# Editing a nanobody against a DUF4440 protein

The surface this nanobody covers is a largely helical patch near the N-terminus of its target, a DUF4440 domain-containing protein from Rhodobacterales. There, nonpolar side chains lie among hydroxyl groups and acidic residues.

Target sequence: MTTEDTLWATEELFWTQGADSARAMTAKGAVFVFPYPVGILQGDRIWREDLVAQRWRSVEFSERCDSRERNIAVLAYRASALREGEPGYEAYCTSSYLNDDGTWLRIMHQQTPLTGSHPS

Starting nanobody: QVQLVESGGGLVQAGGSLRLSCAASGSINIIAIMGWYRQAPGKQREVVATSTYLGRTKYADSVKGRFTISRDNDKNTVDLQMNNLKPEDTADYYCRAEVLLPGGPLKAYWGQGTQVTVSS

The two are predicted to dock like this:
């Protein structure tokens, strides 16, 4: 079990579990970049109730790529996500993690939808 | 705050089967990955099998087709069904979990191990 295996499992939980779990694995000053009109969010604004009220029922990751340099790890992937009552969502995504004293925390996340996709 | 307890080890003849079980208890939000490692005398500890919360599994090449990992997220247990055992499977087997604590962080925990001996 490599560090990358742990971070990929963490990324799946990020998509499918509630905000409390995602927040616990995310640095307090993290920056998220969502598609327009949500845009760029930092810190506590990431966890606004109106943005995190719904979870994806399932997610599949493809085209996975990871890179690790010292205490920084980057995951890049294509996400295919579903939730009830909506068309599927497809996006190219990145998440960056920083190891701070033995603890990996997400410091950045970005989604770039494929044409015609919308996260809601 | 988290304890892992293994069971199911013992002595078995080559070609036989054993089932290992590991139960996690304590202050746990989600276990991102659970799995089994082993260490034979004079050898380095190696990963045997892992299972993510969403059910993705990974196996060492030396055990593929013979060992099956299964996980119960409600009970926080992970089992390793070991079939067609060989003398080279003789080792101490350790449970490991990457646990998201309530409020974070993600931390690794190890069990104390259970001995498996396969006689020829």
């Amino acid at each position: 079990m490599t560090t990358e295996d742990t971070l990929w499992a963490t990324e799946e939980l990020f998509w499918t579990q509630g905000a409390d779990s995602a927040r616990a694995m995310t640095a307090k000053g993290a920056v998220f970049v969502f598609p327009y009109p949500v845009g760029i969010l930092q810190g506590d604004r990431i966890w606004r109730e109106d943005l995190v009220a719904q979870r994806w029922r399932s997610v599949e990751f493809s085209e996975r790529c990871d890179s690790r340099e010292r205490n920084i790890a980057v995951l890049a992937y294509r996400a295919s996500a579903l939730r009830e009552g909506e068309p599927g969502y497809e996006a190219y995504c990145t998440s960056s993690y920083l190891n701070d004293d033995g603890t990996w925390l997400r410091i950045m996340h970005q989604q770039t939808p494929l044409t015609g996709s919308h996260p809601s | 705050q988290v304890q892992l307890v293994e069971s199911g080890g013992g002595l078995v003849q080559a070609g036989g089967s054993l089932r290992l079980s590991c139960a996690a208890s304590g202050s746990i939000n989600i276990i991102a990955i659970m799995g089994w490692y082993r260490q034979a005398p004079g050898k380095q500890r190696e990963v045997v099998a892992t299972s993510t919360y969403l059910g993705r599994t990974k196996y060492a090449d030396s055990v593929k087709g013979r060992f099956t990992i299964s996980r119960d997220n409600d009970k926080n247990t992970v089992d390793l069904q070991m079939n067609n055992l060989k003398p080279e499977d003789t080792a101490d087997y350790y449970c490991r979990a990457e646990v998201l604590l309530p409020g974070g962080p993600l931390k690794a925990y190890w069990g104390q191990g259970t001995q498996v001996t396969v006689s020829s």

Numbering runs sequentially along each chain, without an antibody scheme. Residues belong to the binder unless assigned to the target, and CDR1, CDR2 and CDR3 are its binding loops. Every structure and effect described here comes from computational prediction, not measurement.

## Round 1: Leu54 to Tyr, Leu100 to Asn, Gly104 to Val

Leu54 in CDR2 rests against target Glu12. In CDR3, Leu100 contacts target Ser21 and Met25, while Gly104 grazes target Ala24. Do these edits leave the target more firmly bound?

No, far less firmly, by prediction. No reliable pose emerges, perhaps partly because polar Asn suits the methionine surface poorly.

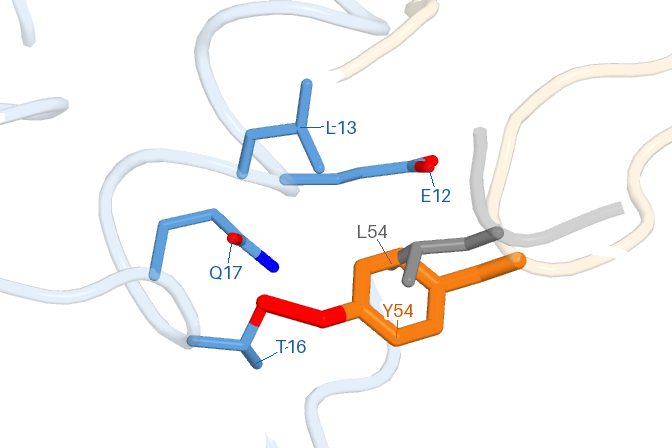
Leu54 to Tyr is shown with the old side chain gray, the new one orange, and target Glu12, Leu13, Thr16 and Gln17 blue. The close-ups each come from a single predicted structure, whose polar contacts are dashed; the text counts only contacts that most of the models share.

## Round 2: Asn29 to Thr, Glu98 to Leu, Gly104 to Tyr

Back in the starting design, Asn29 in CDR1 hydrogen-bonds to target Ser21, Glu98 in CDR3 meets target Thr6, and Gly104 skims target Ala24. How would these edits change the interaction?

They would weaken it greatly, according to the prediction, which leaves the binder's placement uncertain. Losing polar partners for the target's hydroxyls may contribute.

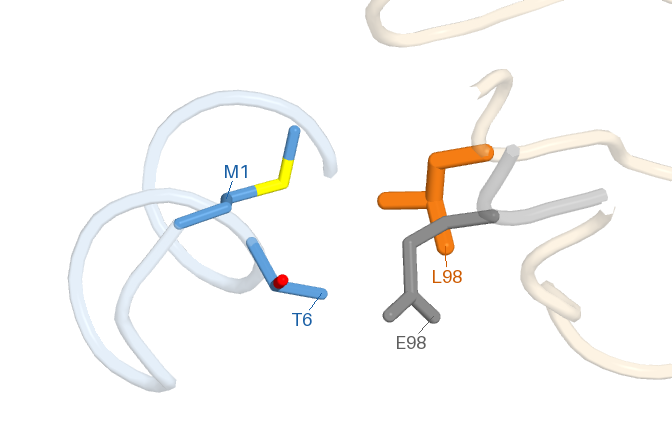
Glu98 to Leu, beside target Met1 and Thr6.

## Round 3: Leu54 to Gly, Lys58 to Asp

Leu54 leans on target Glu12, and framework Lys58 forms a salt bridge with target Asp5. What would you expect these edits to do to binding?

Probably weaken it severely: no dependable complex is predicted. Asp58 would face another negative charge, making repulsion plausible, though neither edit is tested alone.

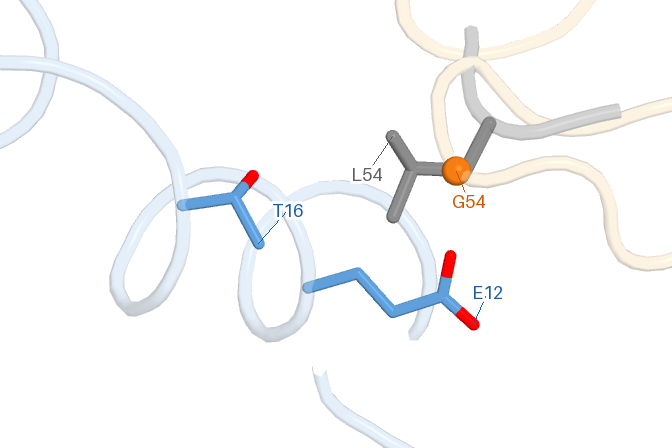
Leu54 to Gly, near target Glu12 and Thr16.

## Round 4: Ile33 to Tyr, Gly104 to Phe

Ile33 in CDR1 sits against target Met1, and Gly104 brushes target Ala24. Do two aromatic replacements compromise binding?

Yes, predicted binding suffers badly, with no settled pose. The rings may need more room than the interface offers.

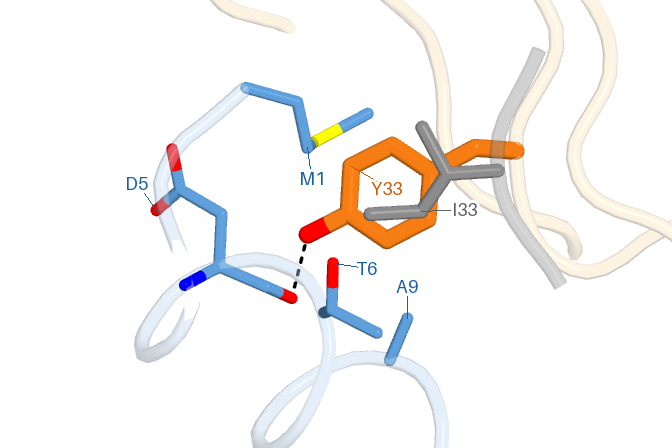
Ile33 to Tyr, with target Met1, Asp5, Thr6 and Ala9.

## Round 5: Leu54 to Asp, Leu106 to Tyr

Leu54 contacts target Glu12, while Leu106 in CDR3 lies against target Met25. Is this variant predicted to bind more strongly?

No, it appears far weaker and has no convincing placement. Asp54 might repel target Glu12, but Tyr106 could also be responsible.

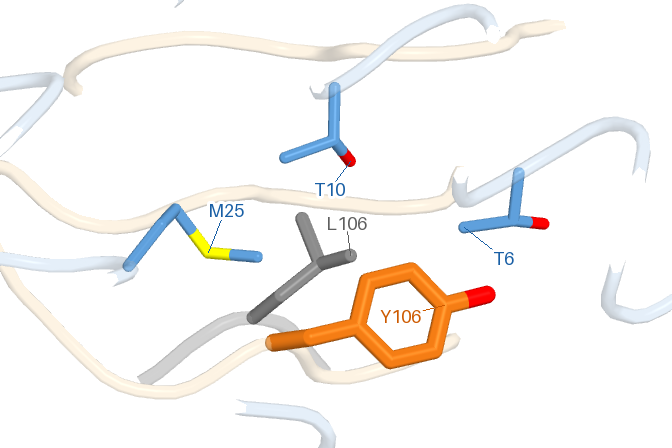
Leu106 to Tyr, laid onto the earlier design's pose near target Thr6, Thr10 and Met25.

## Round 6: Leu54 to Ser, Gly104 to Lys

Leu54 presses a nonpolar side chain against target Glu12, and Gly104 just reaches target Ala24. Do these polar replacements strengthen binding?

Yes, predicted binding strengthens, and this becomes the best design so far. Ser54 hydrogen-bonds to target Glu12, and Glu98 to target Thr6, while Lys104 only grazes target Ala24. Arg56 in CDR2 loses its packing against target Glu12 and its salt bridge to target Glu60, and Leu100 leaves target Ser21. A small hydroxyl plausibly suits the acid better than leucine does, although Lys104 may share the credit.

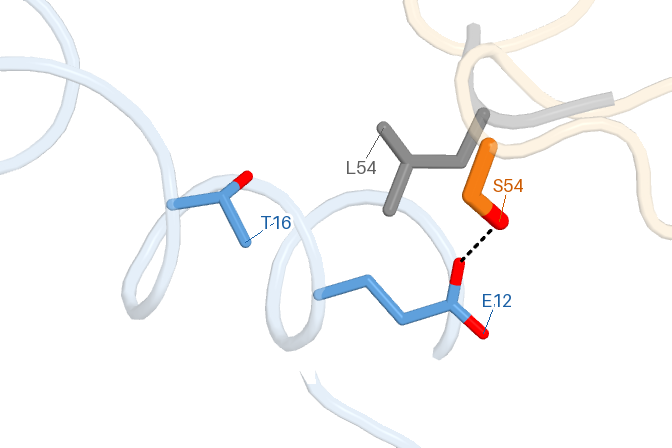
Leu54 to Ser, beside target Glu12 and Thr16.

## Round 7: Arg56 to Phe, Gly103 to Lys

Arg56 forms a salt bridge with target Glu12 but lies near the similarly charged target Arg64. Gly103 in CDR3 skims target Ala24. Does this variant hold the target more firmly than the best design so far?

No, its computed hold is far weaker and its pose unresolved. Losing the salt bridge may outweigh any relief from repulsion.

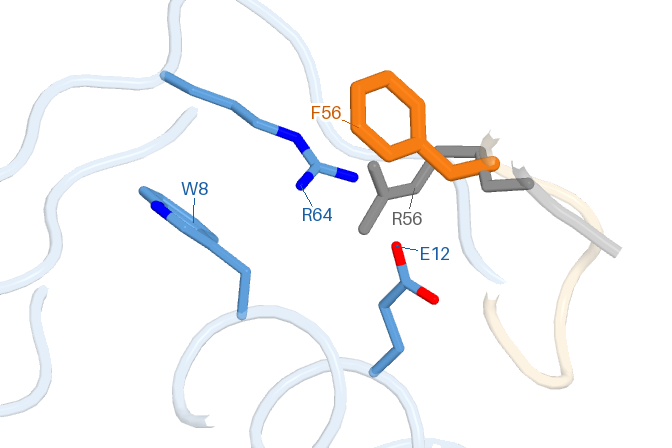
Arg56 to Phe, with target Trp8, Glu12 and Arg64.

## Round 8: Ala32 to Leu, Glu98 to Phe, Gly103 to Asn

Ala32 in CDR1 lightly touches target Ala9 and Leu13, Glu98 hydrogen-bonds to target Thr6, and Gly103 brushes target Ala24. How would the interaction change?

It is predicted to weaken. Leu32 nestles against target Thr6, Ala9, Thr10 and Leu13, Phe98 meets target Met1, and Asn103 makes no lasting contact. The added packing may not repay the lost hydrogen bond.

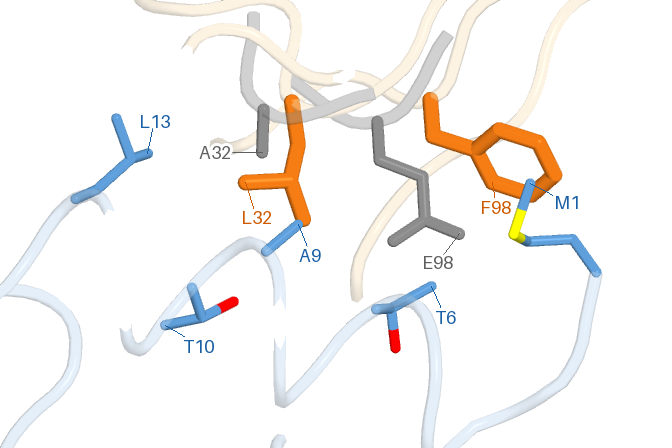
Ala32 to Leu and Glu98 to Phe, with target Met1, Thr6, Ala9, Thr10 and Leu13.

## Round 9: Ala32 to Leu, Tyr53 to Phe

Ala32 grazes target Ala9 and Leu13, and Tyr53 in CDR2 rests on that same leucine. What, if anything, should these edits do to binding?

Probably weaken it, the prediction says. Yet Leu32 contacts target Ala9, Thr10 and Leu13, and Phe53 contacts target Leu13 and Gln17, so the contacts do not explain the decline.

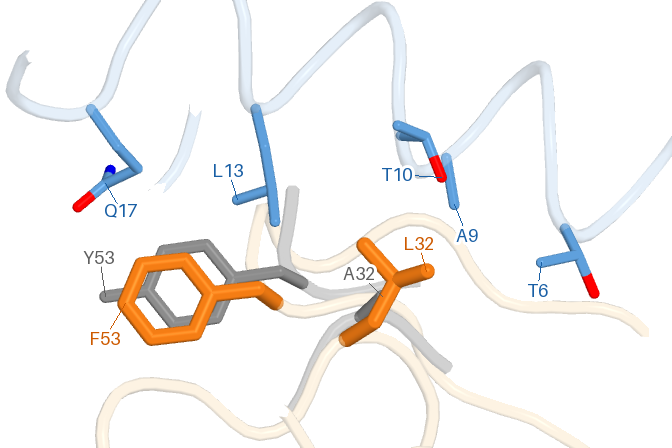
Ala32 to Leu and Tyr53 to Phe, near target Ala9, Thr10, Leu13 and Gln17.

## Round 10: Tyr53 to Ser, Pro105 to Phe

Tyr53 covers target Leu13, and Pro105 in CDR3 meets target Thr103. Does replacing them compromise binding?

Yes, modelled binding is heavily compromised, leaving no trustworthy pose. Serine lacks the ring's packing surface, and removing proline may reshape the loop.

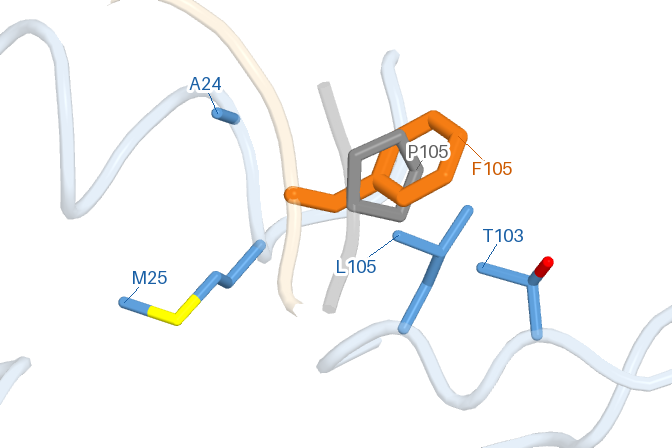
Pro105 to Phe, with target Ala24, Met25, Thr103 and Leu105.

## Round 11: Ser54 to Arg, Glu98 to Asn

Ser54 hydrogen-bonds to target Glu12, and Glu98 to target Thr6. Is stronger binding predicted for this variant?

No, it appears much weaker. Arg54 gains salt bridges to target Glu12 and Glu60 and a hydrogen bond to the backbone of target Val59, and Asn29 bonds to target Ser21. Asn98, however, scarcely reaches target Thr6. That loss may matter, or the large arginine may carry a cost the contacts do not reveal.

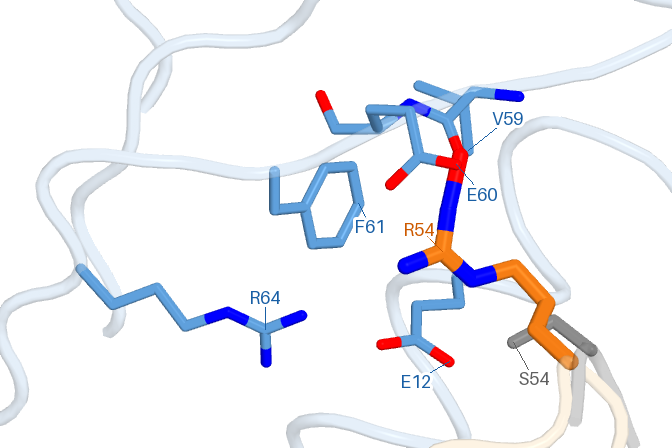
Ser54 to Arg, near target Glu12, Val59, Glu60 and Arg64.

## Round 12: Tyr53 to Leu, Lys58 to Asp

Tyr53 lies against target Leu13, and Lys58 pairs with target Asp5. Do these edits strengthen binding?

No, predicted binding falls sharply, with no clear placement. As in round 3, an acid facing an acid is a likely contributor.

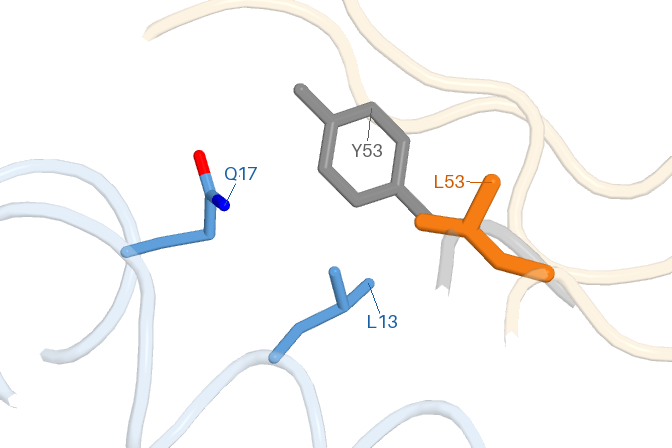
Tyr53 to Leu, beside target Leu13 and Gln17.

## Round 13: Ser54 to Arg, Lys58 to Thr

Ser54 bonds to target Glu12, and Lys58 offsets the charge of target Asp5. Is the target held more firmly after these edits?

No, far less firmly in the prediction, and the pose is uncertain. Both Arg54 variants fare badly, suggesting that bulk is unwelcome there, though neither isolates it.

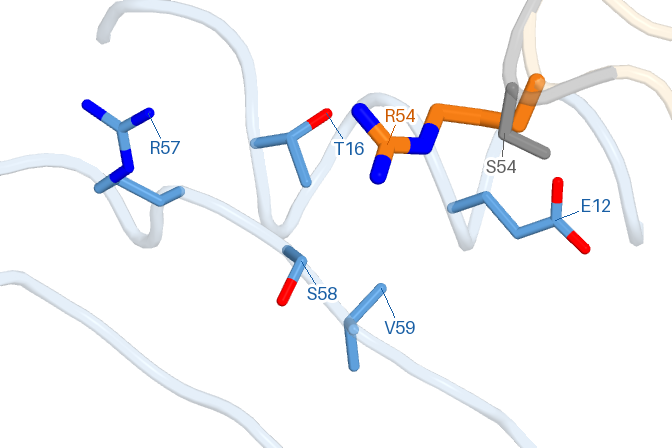
Ser54 to Arg, with target Glu12, Thr16 and Val59.

## Round 14: Ile31 to Val, Lys58 to Asp

Ile31 in CDR1 has no consistent target contact, whereas Lys58 bridges to target Asp5. How would these edits affect the interaction?

They would greatly weaken the modelled interaction, which has no reliable geometry. Because the valine edit is conservative, suspicion falls mainly on the charge reversal.

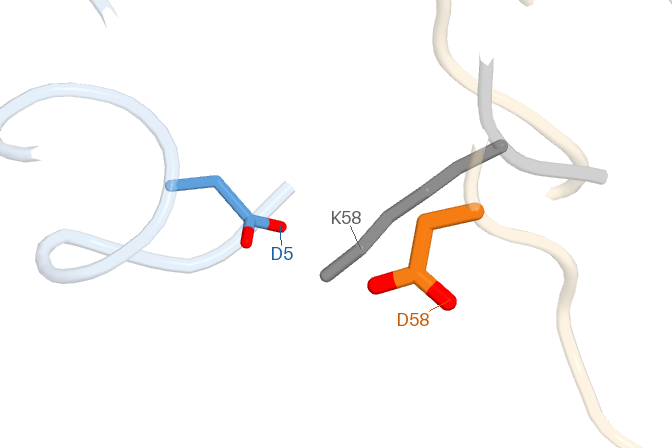
Lys58 to Asp, beside target Asp5.

## Round 15: Ile33 to Leu, Arg56 to Leu

Ile33 contacts target Met1 and Ala9, and Arg56 pairs with target Glu12. What would you expect from two leucines here?

Probably much weaker binding, with no credible pose computed. Leucine cannot replace the salt bridge, and its different branching may fit poorly at position 33.

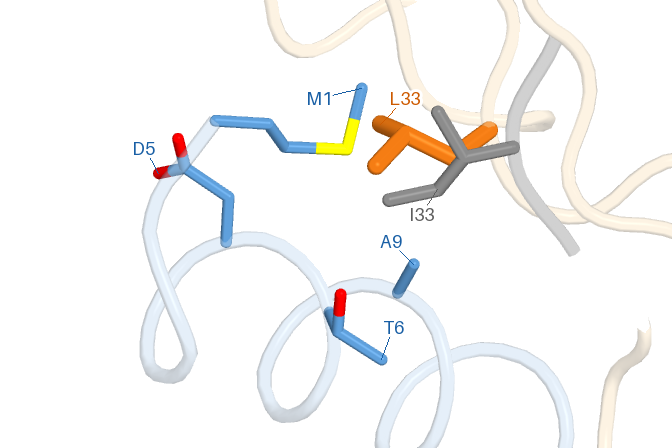
Ile33 to Leu, near target Met1, Asp5, Thr6 and Ala9.

## Round 16: Asn29 to Arg, Ala32 to Leu, Lys58 to Asp

Asn29 brushes target Ser21, Ala32 skims target Ala9 and Leu13, and Lys58 pairs with target Asp5. Is binding compromised by these edits?

Yes, severely, by prediction, and the binder finds no definite position. Repulsion from target Asp5 again offers an explanation, though Leu32 also recurs in poorer designs.

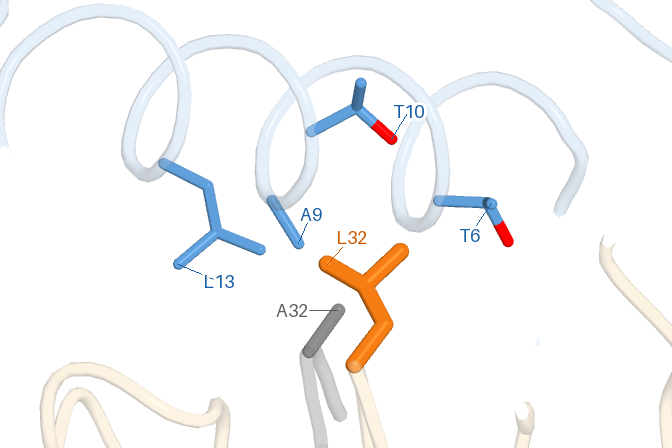
Ala32 to Leu, with target Thr6, Ala9, Thr10 and Leu13.

## Round 17: Arg56 to Ser, Leu100 to Pro

Arg56 bridges to target Glu12, and Leu100 rests on target Met25. Is this variant predicted to bind more tightly?

No, it appears far weaker, without a dependable pose. Serine gives up the charge pairing, and proline may distort CDR3.

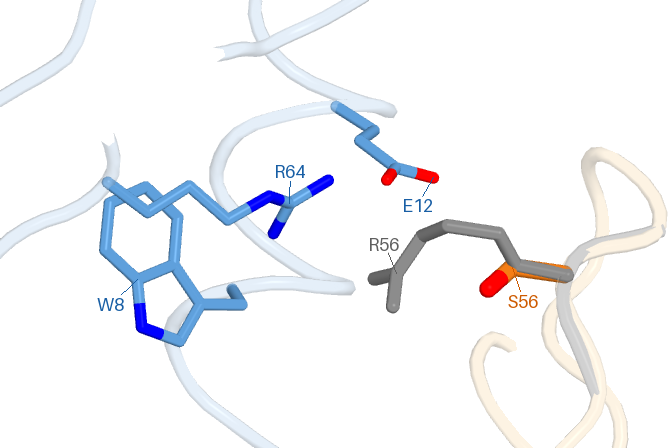
Arg56 to Ser, laid onto the earlier design's pose near target Trp8, Glu12 and Arg64.

## Round 18: Ala32 to Asn, Ser54 to Gly, Lys58 to Ser

Ala32 grazes target Ala9 and Leu13, Ser54 bonds to target Glu12, and Lys58 pairs with target Asp5. Do these edits strengthen binding?

Yes, predicted binding strengthens greatly, making this the best design so far. Asn32 hydrogen-bonds to target Thr10 and the backbone of target Thr6 while fitting against target Ala9 and Leu13. Gly54 hardly touches target Glu12, and Ser58 has no stable contact. Ile33 gains target Asp5, Leu100 gains target Ser21 and Ala24, and both Leu100 and Leu106 leave target Met25.

Asn32 is the likeliest source of the gain, since its amide makes bonds that alanine and leucine cannot, but no variant isolates it. The salt bridge at position 58 is apparently dispensable here.

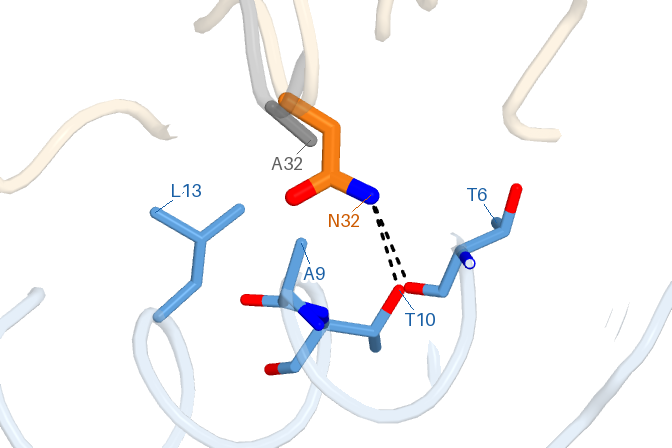
Ala32 to Asn, with target Thr6, Ala9, Thr10 and Leu13.

## Round 19: Ser58 to Lys, Val99 to Ile

Neither Ser58 nor Val99 in CDR3 keeps a contact with the target. Do these edits leave it bound more firmly?

Yes, more firmly in the prediction, and both are kept. Lys58 restores the salt bridge to target Asp5, the probable reason. Ile99 makes no regular contact, though it could help indirectly.

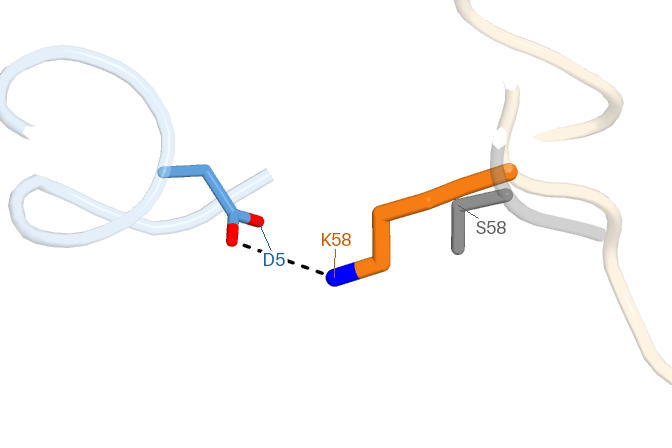
Ser58 to Lys, beside target Asp5.

## What this target wants from a binder

The round 19 design is the best overall, with a confidently modelled interface and far better predicted binding than the start. It carries Ala32 to Asn, Leu54 to Gly, Val99 to Ile and Gly104 to Lys.

Final nanobody: QVQLVESGGGLVQAGGSLRLSCAASGSINIINIMGWYRQAPGKQREVVATSTYGGRTKYADSVKGRFTISRDNDKNTVDLQMNNLKPEDTADYYCRAEILLPGKPLKAYWGQGTQVTVSS

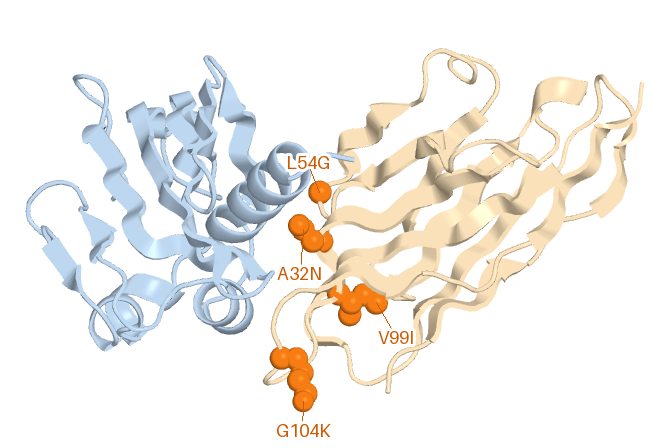
The whole final complex shows the target in pale blue and the binder in pale orange, with side chains that differ from the start as orange spheres.

The predictions favor hydrogen-bonding partners for the target's threonines: a compact amide at position 32 and glutamate at 98. They also favor keeping the surrounding packing, with Ile30 and Tyr53 on target Leu13 and Gln17, and Ile33, Thr50 and Thr52 across target Met1 and Ala9. In CDR3, Leu100 covers target Ser21 and Ala24, and Pro105 meets target Thr103.

Opposite the target's acids, they favor positive charges at 56 and 58, with a small residue, Gly or Ser, at 54. In the final complex, Lys58 pairs with target Asp5, while Arg56 bridges target Glu12 and Glu60 and bonds to the backbone of target Val59.

The predictions most consistently disfavor Asp at 58. They also discourage replacing Arg56, Glu98, Tyr53 or Ile33, placing Leu at 32, or putting bulk or an acid at 54. Because every round combines edits, each of these preferences remains an inference.